# Mutating an antibody Fv against a GAF domain-containing protein

The target is a GAF domain-containing protein from Pseudomonadota.

Target sequence: MPTTAHSTPEAFRSFRQAFDAQGLRAALGELAMLSDYRYIGIWRFQDGRAAAAVHVDRQNPLEENAAEVPETATYCTFVRDSGQPFRTADSQADPRLGTHPARDVVRTYCGVPLMDSEGAVLGTLCHYDLEPRDPEQINVELMLMVSSFISLNGHLPHYPAA

Starting Fv, numbered sequentially along each chain: VH: EVQLVQSGAEVKKPGASVKVSCKASGYNITDYALHWVRQAPGQGLEWIGGINVAFNFTKYRRKFQGRVTMTADTSTSTVYMELSSLRSEDTAVYYCTREGRQFFPNPLAYWGQGTLVTVSS VL: DVQVTQSPSSLSASVGDRVTITCRSSQSVRNIFGNNKLSWYLHKPGKAPQLLIYGASNRASGVPDRFSGSGSGTDFTLTISSLQPEDFATYYCLQTLSPERTFGQGTKVEIK

Predicted complex (target, then binder):
């Protein structure tokens, strides 16, 4: 997957075209195709738990959900707590993750915050994989543009209903 | 509320094709995959395949590969299943069905009413 | 491909009986998060299938307490603790771990 085939504005326009034509999941699929990362998702937090409100598995596109897990079992809490992007190329080589519950399963991750207009982090937009991947395949500037579009224009999905 | 409403019963001759529709309401069809399941008389439930509309991705059970095509029309919120080269053993009730996101892990939670397809000379 | 096999193929029972149905998969159906991608359905003639159990052991909304599921990995059980008149039906397990979803062959529960 060439990560330099299009400028960030061009990639965002492609995202917007897919969003307008087919909706959020289709638009996230466009982002997923820009890298070798297996998963893209929008994760929400509720009552100490995290769940994917939108989730795409490139190897199994009929799969709709990831799981509902304790929030501490996700790297998404690093994004929520800092309000900043969080990236790891290989969890097993990252000293920040030595005891993290996901380190042996989610090997690579790139996430950005989904914020409301007051700066509260409502969730994360993230790419991840079960194998180490080159983090330079992920355009963080594009992810931040998409994140802002989703959260500030009323397109953020709710935490999945029980 | 999520609803899946299917087209009416069909009678076909061997060698023909049938196209069954499934109109979805209560959600955006690009947000969830839609699956097709059939039951022939005296037989169990059989998964035929599924479509992820957002990616225009389809997966079919191997025995149907080459005879089945699943498509979608987002403007009408409708998914179609077309089965070609019909045989008498294709006589069955065909269901469309969707997974329930909030049920972890996601079962087939929403079902259409079924469409009887009869293949006879 | 993941194959699932139910046992028995059919059984006869009376109202009030305890009924046990098993489902065995050819390989583990646990996903990377530890969830069993195995569900149970009830199917009556002329009606769409009805979800009973998901994640091997969780009752779907509105399903009576007499239905319970257990098992993990490859071996799963549906139990009906006290059979009621409305429970005479065919029961199916379904695995959804793999892209090709597969049903068990079904277990018909008939009145004795």
């Amino acid at each position: 997957m060439p990560t330099t085939a299009h400028s960030t504005p061009e990639a965002f326009r492609s995202f917007r075209q897919a969003f307008d034509a087919q909706g959020l999941r289709a638009a996230l699929g466009e982002l997923a195709m820009l890298s070798d990362y297996r998963y893209i998702g929008i994760w929400r937090f509720q009552d100490g738990r995290a769940a994917a409100a939108v989730h795409v598995d490139r190897q199994n596109p009929l799969e709709e959900n990831a799981a509902e897990v304790p929030e501490t079992a996700t790297y998404c809490t690093f994004v929520r707590d800092s309000g900043q992007p969080f990236r790891t190329a290989d969890s097993q080589a990252d000293p920040r993750l030595g005891t993290h519950p996901a380190r042996d399963v989610v090997r690579t991750y790139c996430g950005v915050p989904l914020m409301d207009s007051e700066g509260a982090v409502l969730g994360t937009l993230c790419h991840y994989d079960l194998e180490p991947r080159d983090p330079e395949q992920i355009n963080v500037e594009l992810m931040l543009m998409v994140s802002s579009f989703i959260s500030l224009n009323g397109h953020l999905p709710h935490y999945p209903a029980a | 509320e999520v609803q899946l409403v299917q087209s009416g019963a069909e009678v076909k001759k061997p060698g023909a094709s049938v196209k069954v529709s499934c109109k979805a309401s209560g959600y955006n069809i690009t947000d969830y995959a839609l699956h097709w399941v059939r039951q022939a008389p005296g037989q169990g439930l059989e998964w035929i395949g599924g479509i992820n509309v957002a990616f225009n991705f389809t997966k079919y059970r191997r025995k149907f590969q080459g005879r089945v095509t699943m498509t979608a029309d987002t403007s009408t919120s409708t998914v179609y299943m077309e089965l070609s080269s019909l045989r008498s053993e294709d006589t069955a009730v065909y269901y469309c069905t969707r997974e329930g996101r909030q049920f972890f892990p996601n079962p087939l939670a929403y079902w259409g009413q079924g469409t009887l397809v009869t293949v006879s000379s | 491909d993941v194959q699932v096999t139910q046992s028995p193929s059919s059984l006869s029972a009376s109202v009030g009986d305890r009924v046990t149905i098993t489902c065995r998969s050819s390989q583990s159906v646990r996903n990377i998060f530890g969830n069993n991608k195995l569900s149970w359905y009830l199917h009556k003639p002329g009606k769409a299938p009805q979800l009973l159990i998901y994640g091997a052991s969780n009752r779907a909304s509105g399903v009576p307490d007499r239905f319970s599921g257990s098992g993990s990995g490859t071996d799963f059980t549906l139990t009906i603790s006290s059979l009621q008149p409305e429970d005479f039906a065919t029961y199916y397990c379904l695995q959804t771990l793999s892209p090709e979803r597969t049903f068990g062959q079904g277990t018909k529960v008939e009145i004795k």

All structures and effects on binding here are computational predictions, not measurements.

## Trial 1: Heavy-chain Glu99Ile

Introducing Glu99Ile into CDR-H3 increases predicted affinity. The glutamate sits close to target Glu63, putting like charges together, whereas isoleucine is neutral and rests against target Glu64. The likely benefit is the removal of a negative charge beside this acidic loop. The mutant becomes the baseline.

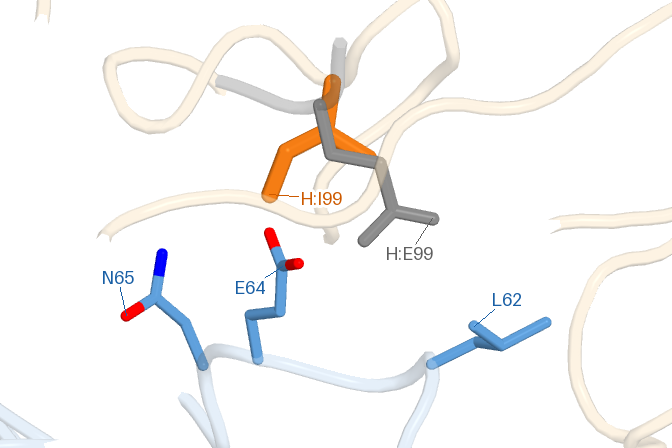
Heavy-chain Glu99Ile, with the old side chain in gray, the new one in orange, and target Leu62, Glu64 and Asn65 in blue. Throughout, dashed lines are the polar contacts of just the one model drawn; only those that persist from model to model count as bonds in the text.

## Trial 2: Heavy-chain Gln102Tyr

Gln102Tyr, in CDR-H3, is predicted to render the Fv less potent at binding. Glutamine only grazes target Ala161 and Ala162, while tyrosine leans on Ala162 and makes a backbone hydrogen bond to target Asn65. These added contacts don't explain the decline. Gln102 stays.

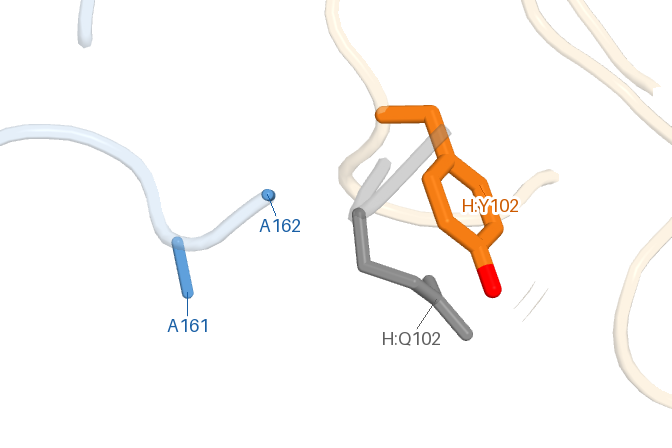
Heavy-chain Gln102Tyr beside target Ala161 and Ala162.

## Trial 3: Heavy-chain Ala54Asp

Against the baseline, Ala54Asp in CDR-H2 is predicted to leave the Fv a poorer binder. Alanine fits against Arg25 and Ala26 on a target helix, but aspartate merely brushes those residues and target Gln22, forming no salt bridge with the arginine. A small nonpolar group probably suits this spot better than a carboxylate, which is costly to strip of water. Ala54 is kept.

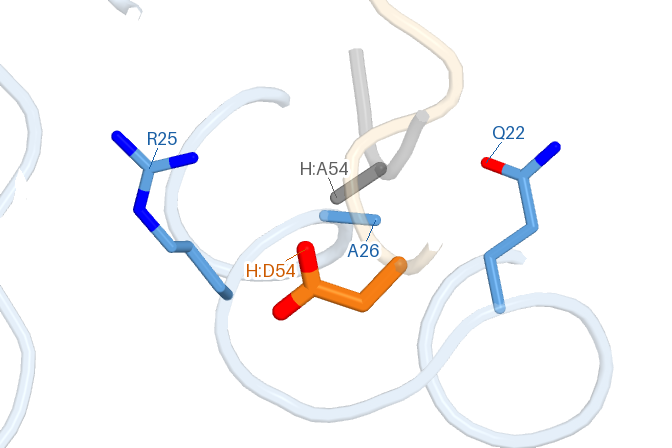
Heavy-chain Ala54Asp with target Gln22, Arg25 and Ala26.

## Trial 4: Heavy-chain Ala33Lys

If you make Ala33Lys in CDR-H1, predicted binding goes down sharply. Alanine nestles against target Leu62 while its backbone hydrogen-bonds to target Glu64. The lysine variant cannot be placed reliably, so its contacts are unknown, but a long, charged side chain plausibly has no room here. The baseline is unchanged.

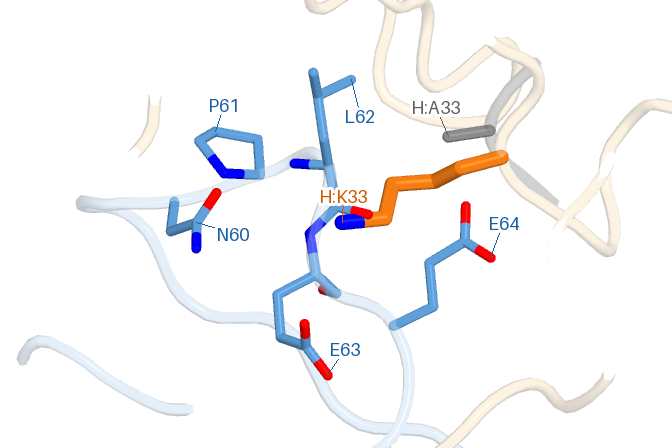
Heavy-chain Ala33Lys laid onto the earlier design's pose, with target Asn60 through Glu64.

## Trial 5: Heavy-chain Thr30Asn

With Thr30Asn in CDR-H1, the modelled complex seems more tightly bound. Threonine hardly reaches target Gln22 and Arg25. Asparagine settles against Gln22 and hydrogen-bonds to its backbone, which apparently outweighs a lost contact between heavy-chain Phe55 and target Ala26. Asn30 joins the baseline.

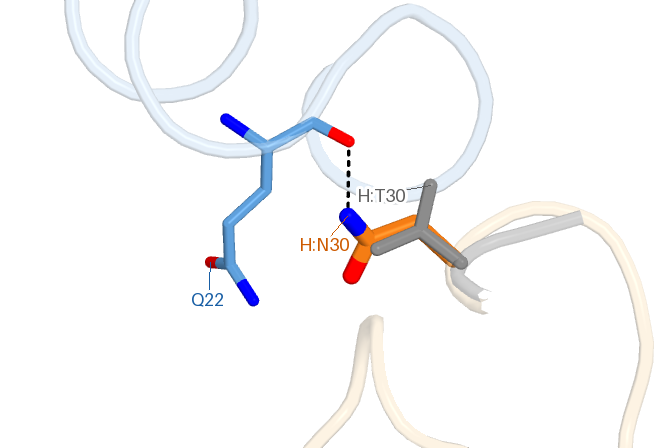
Heavy-chain Thr30Asn next to target Gln22.

## Trial 6: Heavy-chain Ala33Arg

When Ala33Arg is introduced into the baseline's CDR-H1, predicted binding is greatly weakened. Alanine has its contact with target Leu62 and its backbone bond to target Glu64, whereas arginine yields no trustworthy binding arrangement. Together with the lysine result, this suggests that positive charge cannot make up for excess bulk here, even beside acidic residues. Ala33 stays.

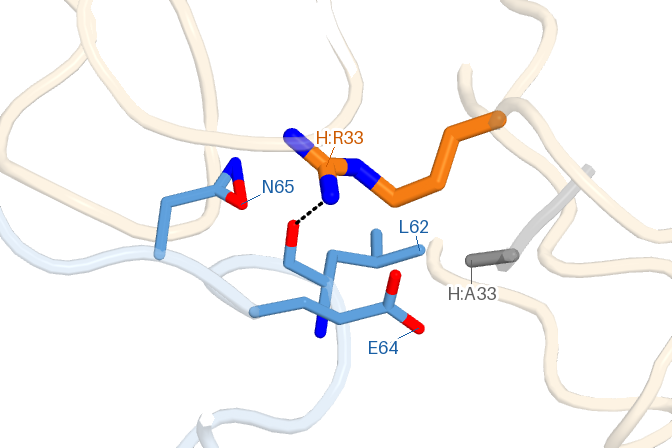
Heavy-chain Ala33Arg with target Leu62, Glu64 and Asn65.

## Trial 7: Light-chain Phe33Leu

Introducing Phe33Leu into CDR-L1 greatly decreases predicted affinity. The phenyl ring lies across target Trp43, Ala66, Ala67 and Val69, while leucine only skims target Ala67 and Val105. Elsewhere, light-chain Pro99 loses contact with target Asn60, and heavy-chain Arg101 gains a hydrogen bond to the backbone of target Ala52.

Both side chains are hydrophobic, so this patch seems to need the ring's breadth and flat shape. Phe33 is retained.

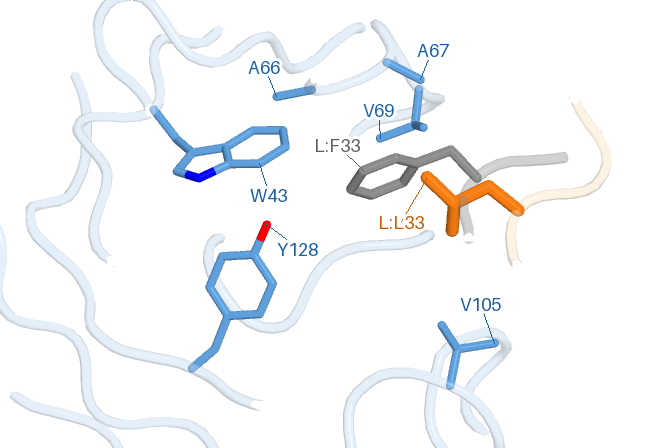
Light-chain Phe33Leu among target Trp43, Ala66, Ala67, Val69, Val105 and Tyr128.

## Trial 8: Heavy-chain Phe57Tyr and light-chain Asn35Glu

Together, Phe57Tyr in CDR-H2 and Asn35Glu in CDR-L1 are predicted to render the Fv more potent at binding. Tyrosine preserves the ring's contacts with target Pro61 and Leu62. Glutamate rests on target Ala67, which the shorter asparagine scarcely reaches. That extra reach may help, but neither mutation is tested alone, so the gain belongs to the pair. Both are carried forward.

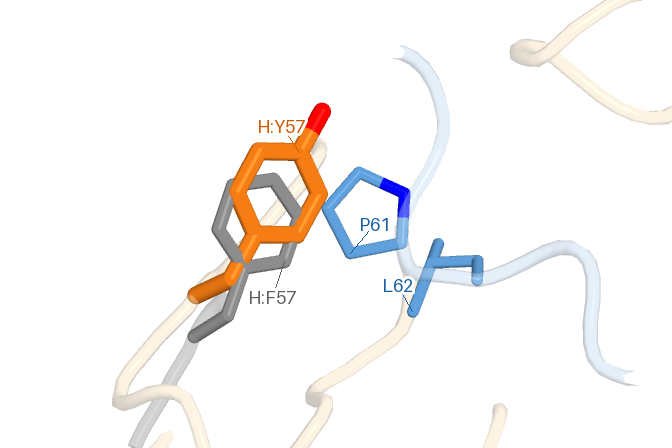
Heavy-chain Phe57Tyr with target Pro61 and Leu62.

## Trial 9: Heavy-chain Phe104Pro

Against the baseline, Phe104Pro in CDR-H3 is predicted to give a poorer binder. Phenylalanine spans target Ala51, Ala67, Glu68 and Pro160, while proline meets just Ala66 and Ala67 of the target.

Heavy-chain Phe103 picks up Glu68 and Pro160, and heavy-chain Phe55 gains target Pro61, but heavy-chain Lys59 loses target Leu62. The rearrangement apparently cannot replace a ring that bridges separate stretches of the target. Phe104 stays.

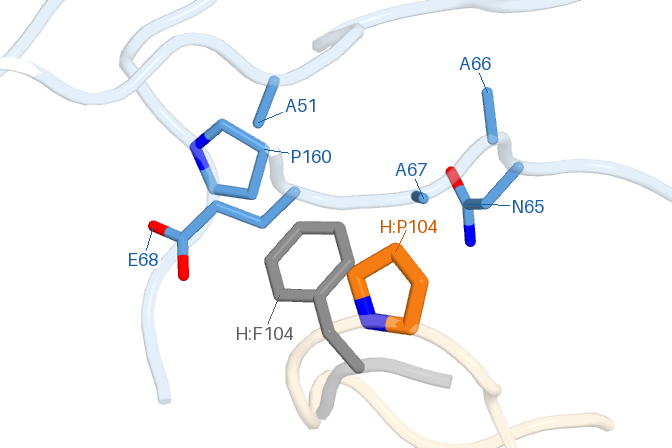
Heavy-chain Phe104Pro with target Ala51, Asn65 through Glu68, and Pro160.

## Trial 10: Heavy-chain Tyr32Lys

If you make Tyr32Lys in CDR-H1, computed binding goes down. Tyrosine lies against target Glu64, but lysine ends up near target Arg25 instead of pairing with that glutamate. Heavy-chain Lys59 and Phe104 also lose their contacts with target Leu62 and Pro160, respectively. Lost packing and charge repulsion probably both contribute. Tyr32 is kept.

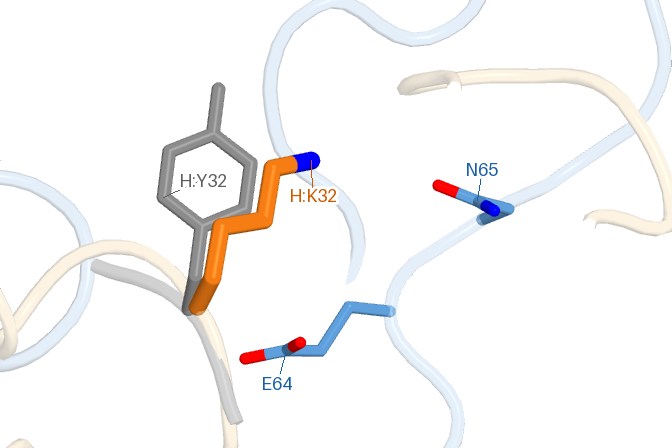
Heavy-chain Tyr32Lys beside target Glu64 and Asn65.

## Trial 11: Heavy-chain Asn28Asp

With Asn28Asp in CDR-H1, the modelled complex seems about as tightly bound. Asparagine hydrogen-bonds to the backbone of target Gln22, whereas aspartate makes only glancing contact. Heavy-chain Arg101 also comes near the like-charged target Arg25. The hydrogen bond therefore appears dispensable, but with nothing gained, the baseline keeps Asn28.

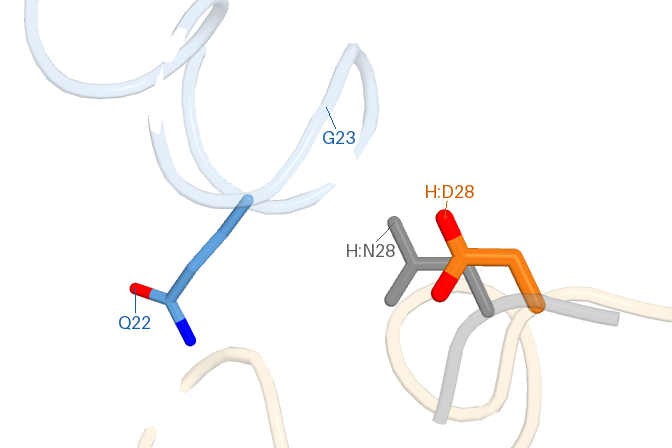
Heavy-chain Asn28Asp with target Gln22 and Gly23.

## Trial 12: Heavy-chain Ile99Asn

When Ile99Asn is introduced into the baseline's CDR-H3, predicted binding is essentially unchanged. Packing against target Glu64 gives way to a hydrogen bond with the same residue. Since a polar and a nonpolar side chain do about equally well, the gain in trial 1 more likely reflects charge removal than hydrophobicity. Ile99 stays.

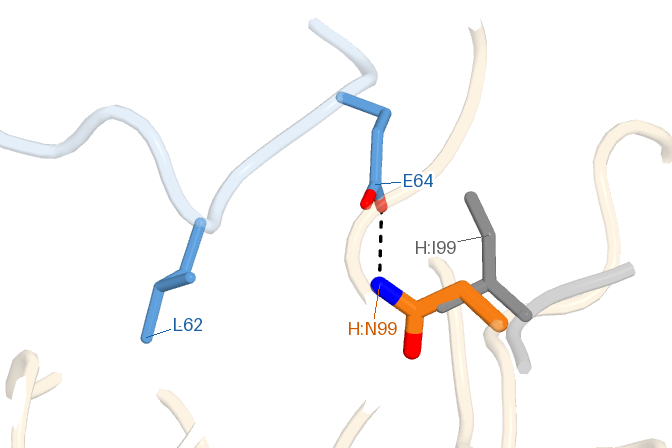
Heavy-chain Ile99Asn with target Leu62 and Glu64.

## Trial 13: Light-chain Glu35Asp

Introducing Glu35Asp into CDR-L1 decreases predicted affinity. Glutamate reaches target Ala67, while aspartate, a methylene shorter, has no lasting contact with the target. The charge is the same, which points to length as the useful property. Glu35 is retained.

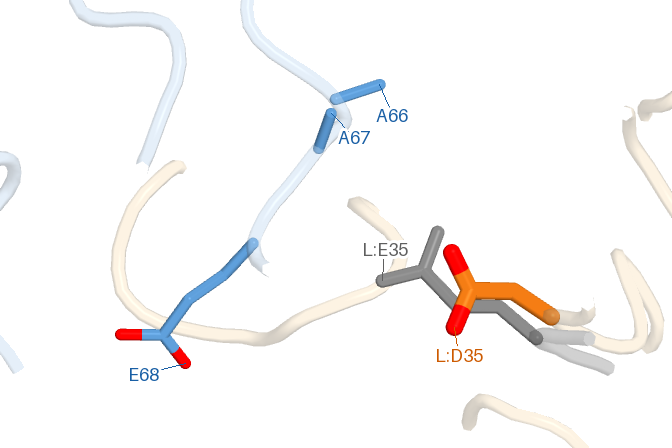
Light-chain Glu35Asp with target Ala66, Ala67 and Glu68.

## Trial 14: Heavy-chain Phe104Gly

Phe104Gly, in CDR-H3, is expected to render the Fv less potent at binding. The ring's contacts with target Ala51, Ala67, Glu68 and Pro160 give way to a backbone-to-backbone hydrogen bond with target Ala66. Heavy-chain Phe103 takes up target Glu68, Pro160 and Ala161.

Meanwhile, heavy-chain Tyr32 loses target Glu64, heavy-chain Lys59 loses target Leu62, and light-chain Phe33 loses target Val69. Flexible glycine and rigid proline both fall short, so the missing ring is the likeliest common cause. The baseline stands.

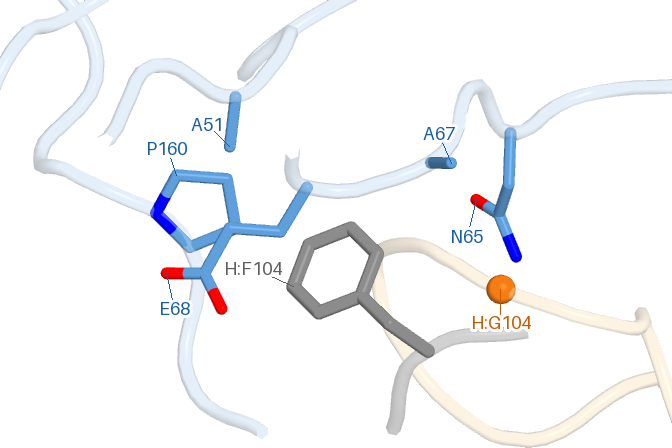
Heavy-chain Phe104Gly with target Ala51, Asn65, Ala67, Glu68 and Pro160.

## Trial 15: Heavy-chain Asn30Ser and Tyr57Asn

Against the baseline, Asn30Ser in CDR-H1 plus Tyr57Asn in CDR-H2 is predicted to leave a far poorer binder. Asn30 touches and hydrogen-bonds to target Gln22, while serine only brushes Gln22 and target Arg25. At position 57, asparagine keeps the contact with target Pro61 but loses Leu62. Heavy-chain Asn52 gains a hydrogen bond to Arg25. Either mutation or both could drive the drop, and neither is kept.

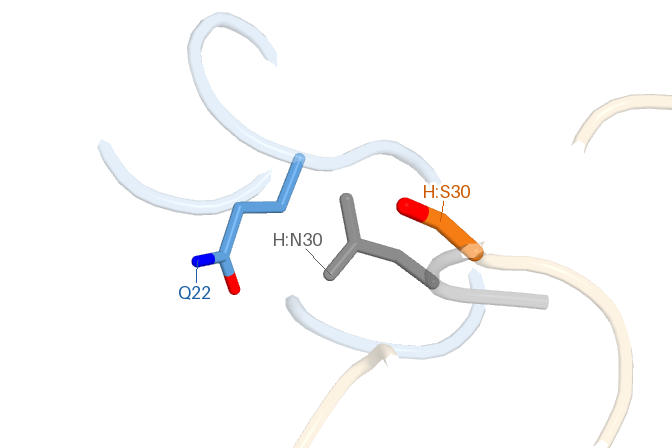
Heavy-chain Asn30Ser next to target Gln22.

## The best design

The best design carries heavy-chain Thr30Asn, Phe57Tyr and Glu99Ile with light-chain Asn35Glu. It is predicted to bind far better than the starting Fv, and its interface is modelled with confidence.

Final Fv: VH: EVQLVQSGAEVKKPGASVKVSCKASGYNINDYALHWVRQAPGQGLEWIGGINVAFNYTKYRRKFQGRVTMTADTSTSTVYMELSSLRSEDTAVYYCTRIGRQFFPNPLAYWGQGTLVTVSS VL: DVQVTQSPSSLSASVGDRVTITCRSSQSVRNIFGENKLSWYLHKPGKAPQLLIYGASNRASGVPDRFSGSGSGTDFTLTISSLQPEDFATYYCLQTLSPERTFGQGTKVEIK

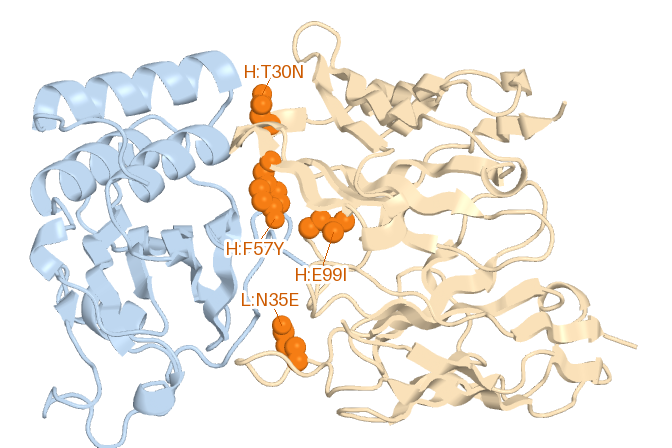
The final complex, with the target in pale blue, the binder in pale orange, and side chains that differ from the start as orange spheres.

## What this target wants from a binder

The predictions favor a binder that grips the target loop from Asn60 to Val69 with aromatic rings. Light-chain Phe33 and heavy-chain Phe104 and Tyr32 each outperform the nonaromatic replacements tried. A ring at heavy-chain 57, covering target Pro61 and Leu62, also looks useful, though that evidence comes from paired mutations.

They also favor small nonpolar side chains at heavy-chain 33 and 54, a neutral one at heavy-chain 99, asparagine at heavy-chain 30 to hydrogen-bond with target Gln22, and glutamate's reach at light-chain 35. Light-chain Lys37 and Arg101 form salt bridges with target Glu63 in the final model, although no trial tests them.

Avoid trimming the rings, crowding heavy-chain 33, or adding a charge just because an opposite one is nearby. Lysine at heavy-chain 32, lysine or arginine at heavy-chain 33, and aspartate at heavy-chain 54 all look complementary on paper, yet all lower predicted binding.